Client: The target is a DUF4440 domain-containing protein: MQDLIELENQGWQALTLVGEASKKFYSAVLHDDATIVFSGGIRISGKDKILESLATQPWKSFQIEDPQVISLSENARVFVYKVTAQREGSEPYVAFISSTYVLNNGTWKLILHQQTPL

The starting nanobody, numbered sequentially, is: QVQLVESGGGLVQPRGSLRLSCAASGFKLIHFIFSWYRQAPGKEREMVSTIDVRRGITNYSDSVKGRFTISRDNAKNTVYLHMNSLKPEDTAVYYCNAMMPFIDPWGQGTQVTVSS

Consultant: All structures and outcomes here are model predictions, untested by experiment.

Client: What's the verdict on Lys28Ser with Phe102Leu in the binder?

Consultant: Favourable: predicted binding improves, making this the reference for the next round. Ser28 in CDR1 keeps the backbone hydrogen bond to target Gly40 and now nestles against it. Leu102 in CDR3 retains target Tyr26, Ile36, Leu54 and the backbone bond to Ala55, trading Ile50 for His113. Either mutation could be responsible.

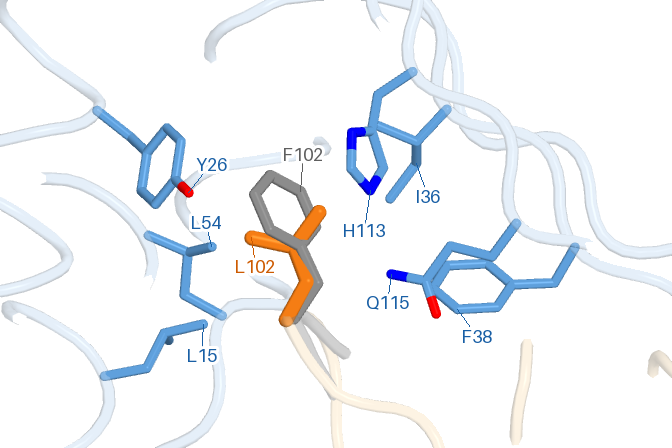
Phe102Leu near target Tyr26, Leu54 and His113, with the old side chain gray, the new orange and target residues blue. Each close-up shows one of several predicted models, with close polar atoms joined by dashes; a bond that most other predictions lack is treated as absent in the text.

Client: Before I order Phe32Leu, Arg55Leu and Ile103Phe together, do they hurt binding?

Consultant: Yes, predicted binding suffers badly. No reliable pose emerges. The original residues touched target Ser39, bonded to Leu118's backbone, and lay against Phe38, Ile44 and Ser53, respectively. A phenylalanine might crowd that last site.

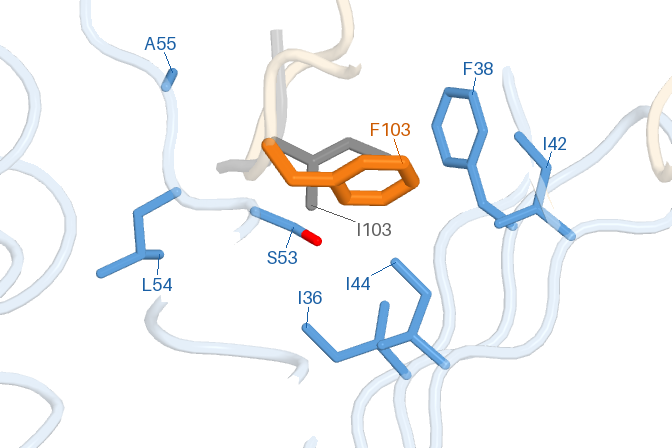
Ile103Phe near target Phe38, Ile44 and Ser53.

Client: Would a variant with Arg55Lys and Leu102Arg lose grip?

Consultant: Yes, its modelled grip loosens. Lys55 in CDR2 loses the bond to target Leu118. Arg102 gains a salt bridge to target Glu8 and hydrogen bonds to Tyr26 and His113, but these may not repay that loss and the cost of burying a charge.

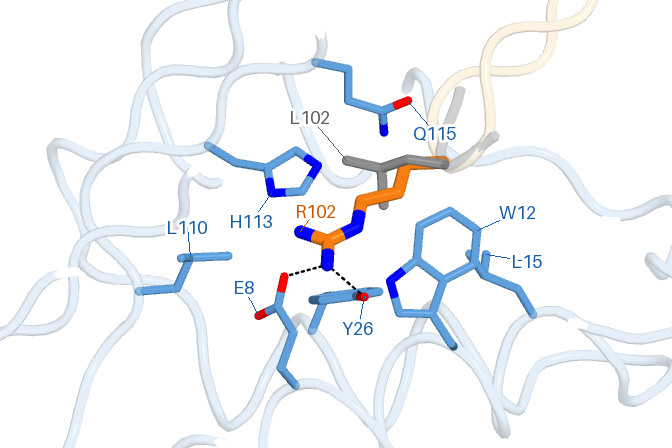
Leu102Arg near target Glu8, Tyr26 and His113.

Client: Does combining Ile33Asn, Asn59Asp and Met100Leu enhance binding?

Consultant: No, it sharply reduces predicted binding, and the binder's placement becomes uncertain. Ile33 and Asn59 both contacted target Glu91, which an aspartate might repel. Met100 rested on target Phe38 and Ile42, where branched leucine may fit differently.

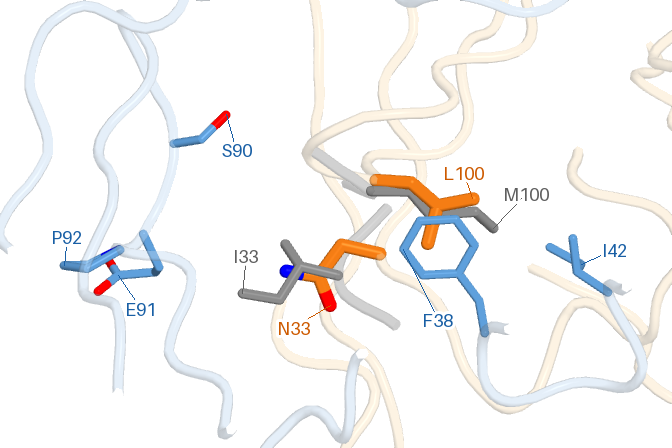
Met100Leu and Ile33Asn near target Phe38, Ile42 and Glu91.

Client: I'm considering Ser28Gly, Phe32Val and Leu102Val. Is that better or worse than the reference?

Consultant: Much worse; computed binding drops and the pose shifts. Gly28 keeps its backbone bond, but Val32 loses target Ser39. Val102 touches target Phe38 instead of Tyr26, Ile36, Leu54 and His113. The valines may simply be too short.

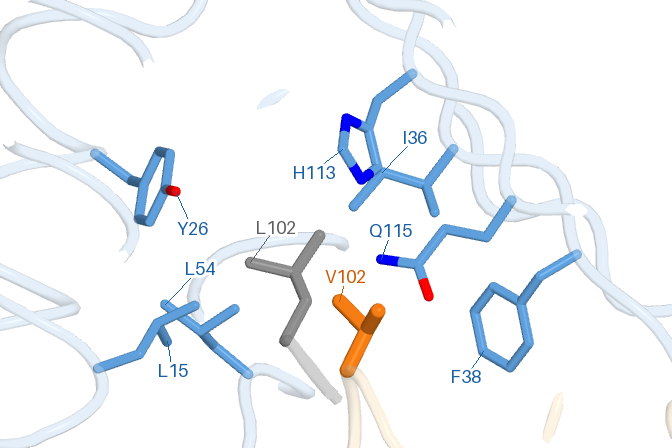
Leu102Val near target Tyr26, Phe38 and Leu54.

Client: What's the verdict on Phe32Ser with Arg54Asn?

Consultant: Unfavourable, with weaker predicted binding. Ser32 lets go of target Ser39, and both Asn54 and neighbouring Arg55 lack the former bonds to target Leu118's backbone. Both substitutions probably sacrifice reach.

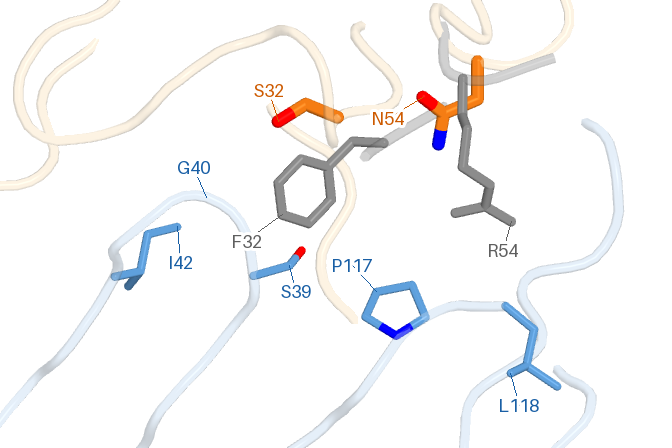
Phe32Ser and Arg54Asn near target Ser39 and Leu118.

Client: Before Phe27Glu, Asn59Ala and Asn97Ala go on the order sheet, do they hurt?

Consultant: Yes, binding is expected to suffer greatly, with no dependable pose. Glu27 puts a charge where a ring covered target Ile42, and Ala59 cannot supply the side-chain hydrogen bond to target Glu91. Asn97 only grazed target Arg87.

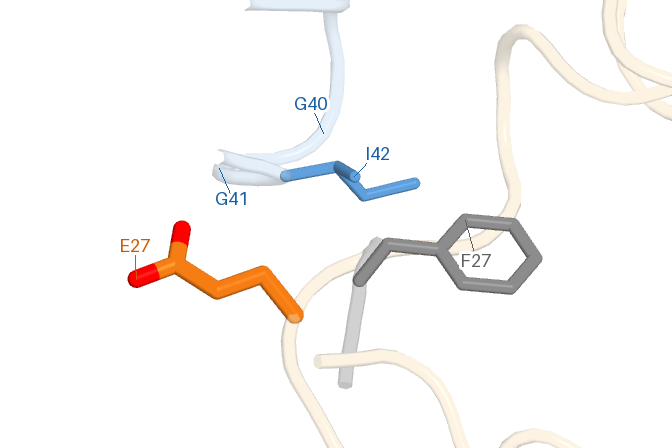
Phe27Glu near target Gly40, Gly41 and Ile42.

Client: Would Leu102His, Ile103Leu and Asp104Asn loosen the grip?

Consultant: Yes, the predicted grip loosens greatly. The new contacts are uncertain, but histidine brings polarity to the largely hydrophobic site around target Tyr26 and Leu54. Leu103 changes the shape presented to target Phe38, and neutral Asn104 cannot keep the salt bridge to target Arg87.

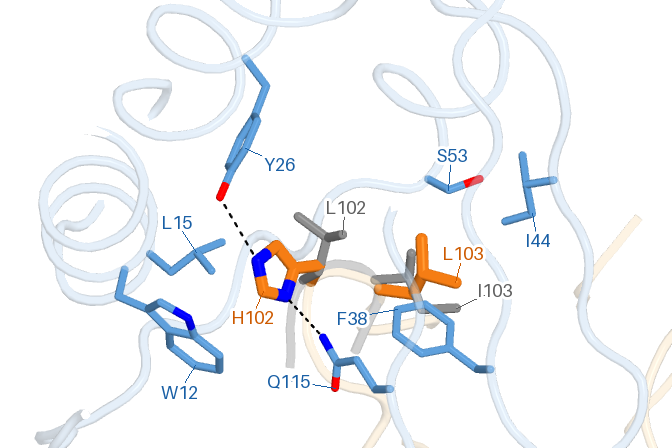
Leu102His and Ile103Leu near target Tyr26, Phe38 and Ile44.

Client: Does Phe27Trp with His31Phe enhance binding?

Consultant: Yes, it enhances predicted binding and becomes the reference. Trp27 stays on target Ile42, while Phe31 covers target Gly40 as well as Ser39. The binder's unchanged Phe32 gains target Phe38 and Ile42, suggesting that the new aromatic pair seats CDR1 more snugly.

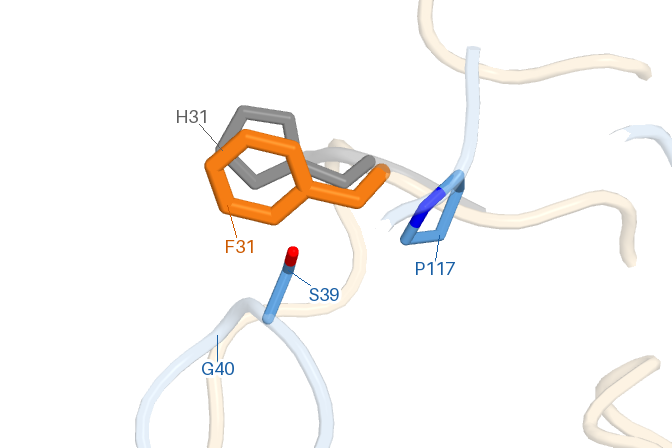
His31Phe near target Ser39, Gly40 and Pro117.

Client: I'm weighing Phe32Trp, Pro101Gly and Asp104Glu. Better or worse than the reference?

Consultant: Better; modelled binding improves, and all three carry forward. Trp32's larger ring system adds target Tyr93 and Pro117, and the residue hydrogen-bonds to target Ser39's backbone. Gly101 gives up proline's contacts with target Trp12, Tyr93 and Gln115, and bonds to Trp59 instead of resting on it. Glu104 keeps the salt bridge to target Arg87 and adds a backbone bond to Ser53. Some CDR3 packing is lost elsewhere, and no single mutation can take the credit.

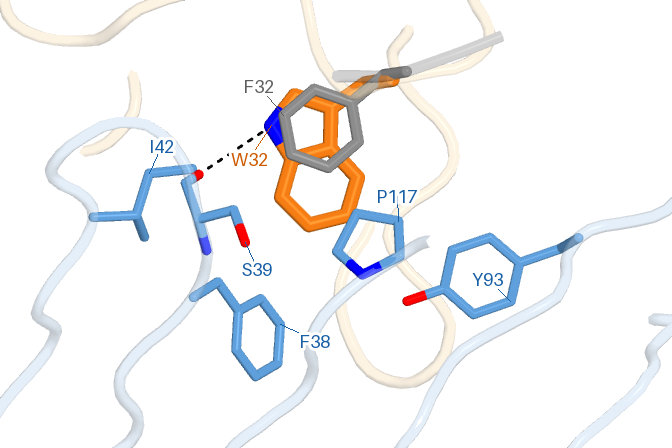
Phe32Trp near target Phe38, Ser39, Tyr93 and Pro117.

Client: What's the verdict on Val53Pro with Arg55Gly?

Consultant: Unfavourable, with far weaker predicted binding. Pro53 gains contact with target Glu91, but Gly55 loses the bond to target Leu118. Binder Trp32 also leaves target Ser39, so altering CDR2 may unsettle CDR1.

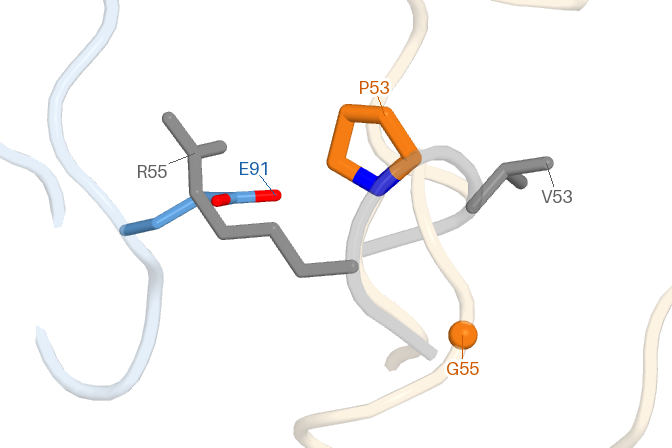
Arg55Gly and Val53Pro near target Glu91, with the old binder laid onto the new pose.

Client: Before I order Gly56Ser with Ile57Thr, does the pair hurt binding?

Consultant: Yes, computed binding suffers severely. Position 56 has no lasting contact either way. Smaller, more polar Thr57 only brushes target Glu91, which binder Ile33 also leaves. The isoleucines may have been shielding that glutamate's nonpolar stem.

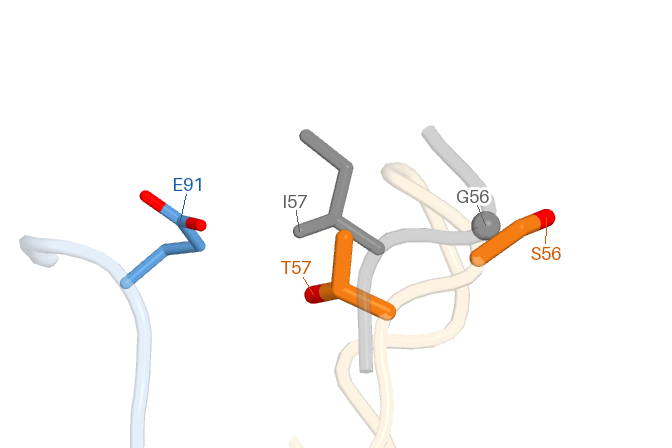
Ile57Thr and Gly56Ser near target Glu91.

Client: If Val53Pro and Ile57Thr were combined, would the binder lose grip?

Consultant: Yes, a great deal of its predicted grip. Pro53 makes no stable contact, Thr57 hardly reaches target Glu91, and binder Ile33 and Asn59 lose that residue too. This again suggests that the cluster around it matters.

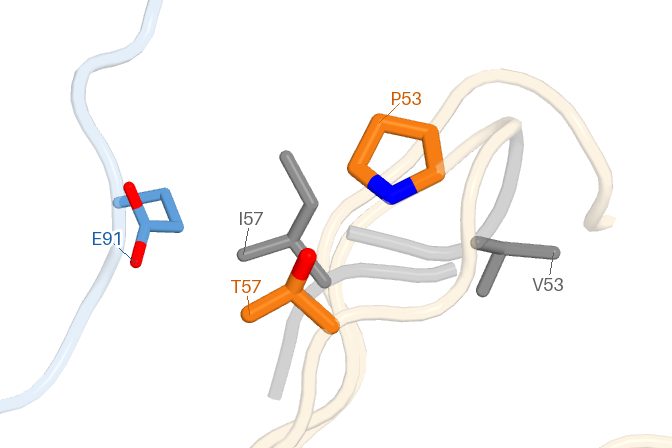
Ile57Thr and Val53Pro near target Glu91.

Client: Does Arg54Tyr with Leu102Ala enhance binding?

Consultant: No, it greatly reduces expected binding, leaving no trustworthy pose. Arg54 bonded to target Pro117's backbone and lay against Leu118. Alanine probably underfills the space Leu102 occupied among target Tyr26, Leu54 and His113.

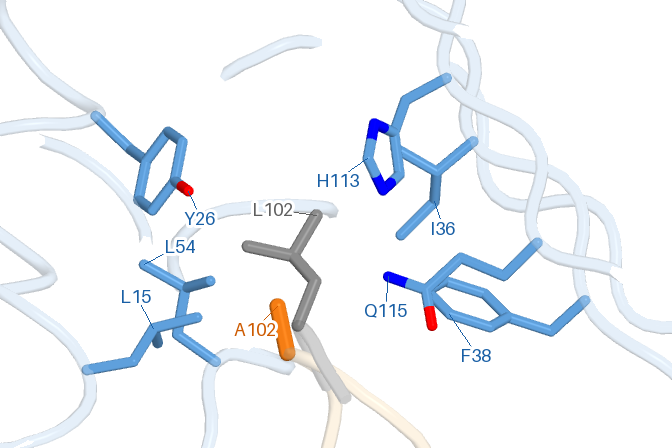
Leu102Ala near target Tyr26, Leu54 and His113.

Client: I'm deciding on Trp27Ile with Arg54Asn. Does it bind better or worse than the reference?

Consultant: Far worse; predicted binding drops. Ile27 still touches target Ile42, but neighbouring binder Ser28 loses its hold on target Gly40. Asn54 loses target Pro117 and Leu118, so both loops appear less well anchored.

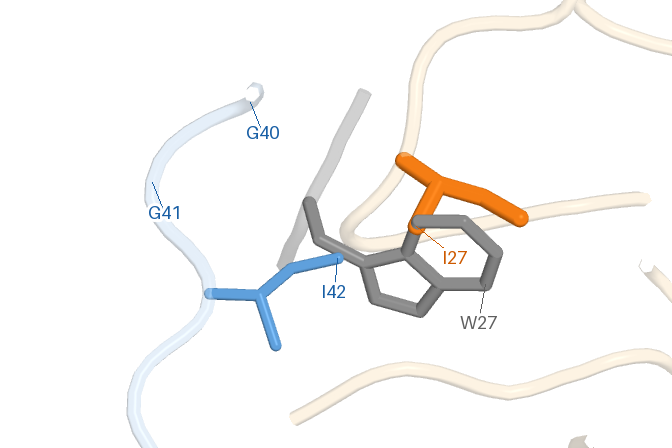
Trp27Ile near target Gly40 and Ile42.

Client: What's the verdict on Asp52Ser, Arg55Gly and Ile57Thr?

Consultant: Unfavourable, with much weaker modelled binding. Ser52 and Thr57 keep touching target Glu91, and Thr57 even adds a hydrogen bond. However, Gly55 loses target Leu118, and binder Trp32 loses packing against target Ser39 and Tyr93, which may outweigh that gain.

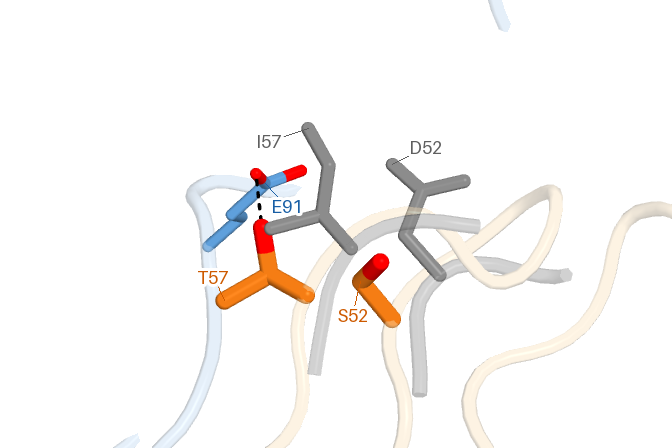
Asp52Ser and Ile57Thr near target Glu91.

Client: Before I put Ile33Leu with Asn59Pro on the order sheet, does it hurt?

Consultant: Yes, predicted binding suffers heavily. Leu33 leaves target Glu91 and merely skims Ser90. Pro59 still meets target Gly89 but loses the hydrogen bond to Glu91. Binder Met47, Thr50 and Asp52 also lose contacts, perhaps because proline distorts the local backbone.

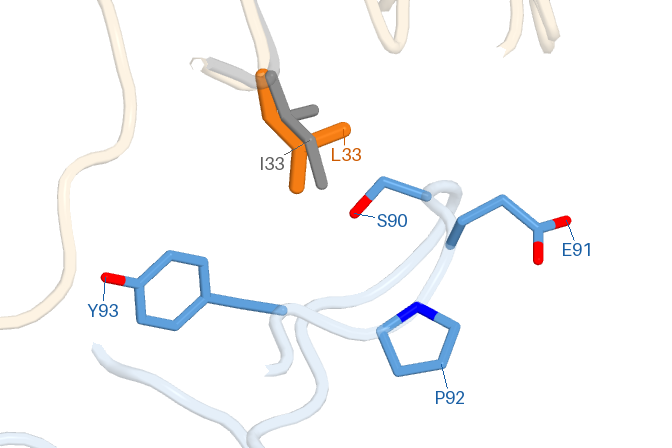
Ile33Leu near target Ser90 and Glu91.

Client: Which design comes out best overall?

Consultant: The one carrying Phe27Trp, Lys28Ser, His31Phe, Phe32Trp, Pro101Gly, Phe102Leu and Asp104Glu. It is predicted to bind far better than the start, with a confidently modelled interface. Its sequence is: QVQLVESGGGLVQPRGSLRLSCAASGWSLIFWIFSWYRQAPGKEREMVSTIDVRRGITNYSDSVKGRFTISRDNAKNTVYLHMNSLKPEDTAVYYCNAMMGLIEPWGQGTQVTVSS

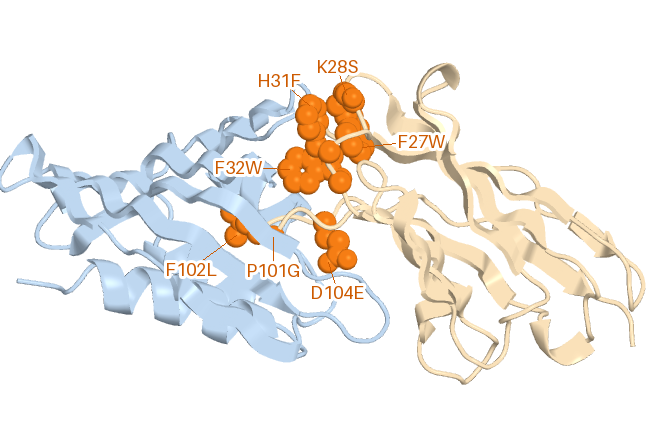
The final complex, with the target pale blue, the binder pale orange and side chains that differ from the start as orange spheres.

Client: So what does this target want from a binder?

Consultant: The predictions favour large aromatics at binder positions 27, 31 and 32, covering the target from Phe38 to Ile42. In CDR3, they favour leucine at 102 against target Tyr26, Leu54 and His113, hydrophobic Met100 and Ile103 against target Phe38, and an acid at 104 facing target Arg87. In CDR2, they favour arginines at 54 and 55 reaching the target's C-terminal backbone, while binder Ile57 and Asn59 join Ile33 around target Glu91.

They argue against shrinking binder position 32, putting small or polar residues at 102, replacing those arginines, or introducing proline into CDR2. Extra hydrogen bonds do not guarantee improvement. Because every round combines mutations, each single-position preference remains an inference.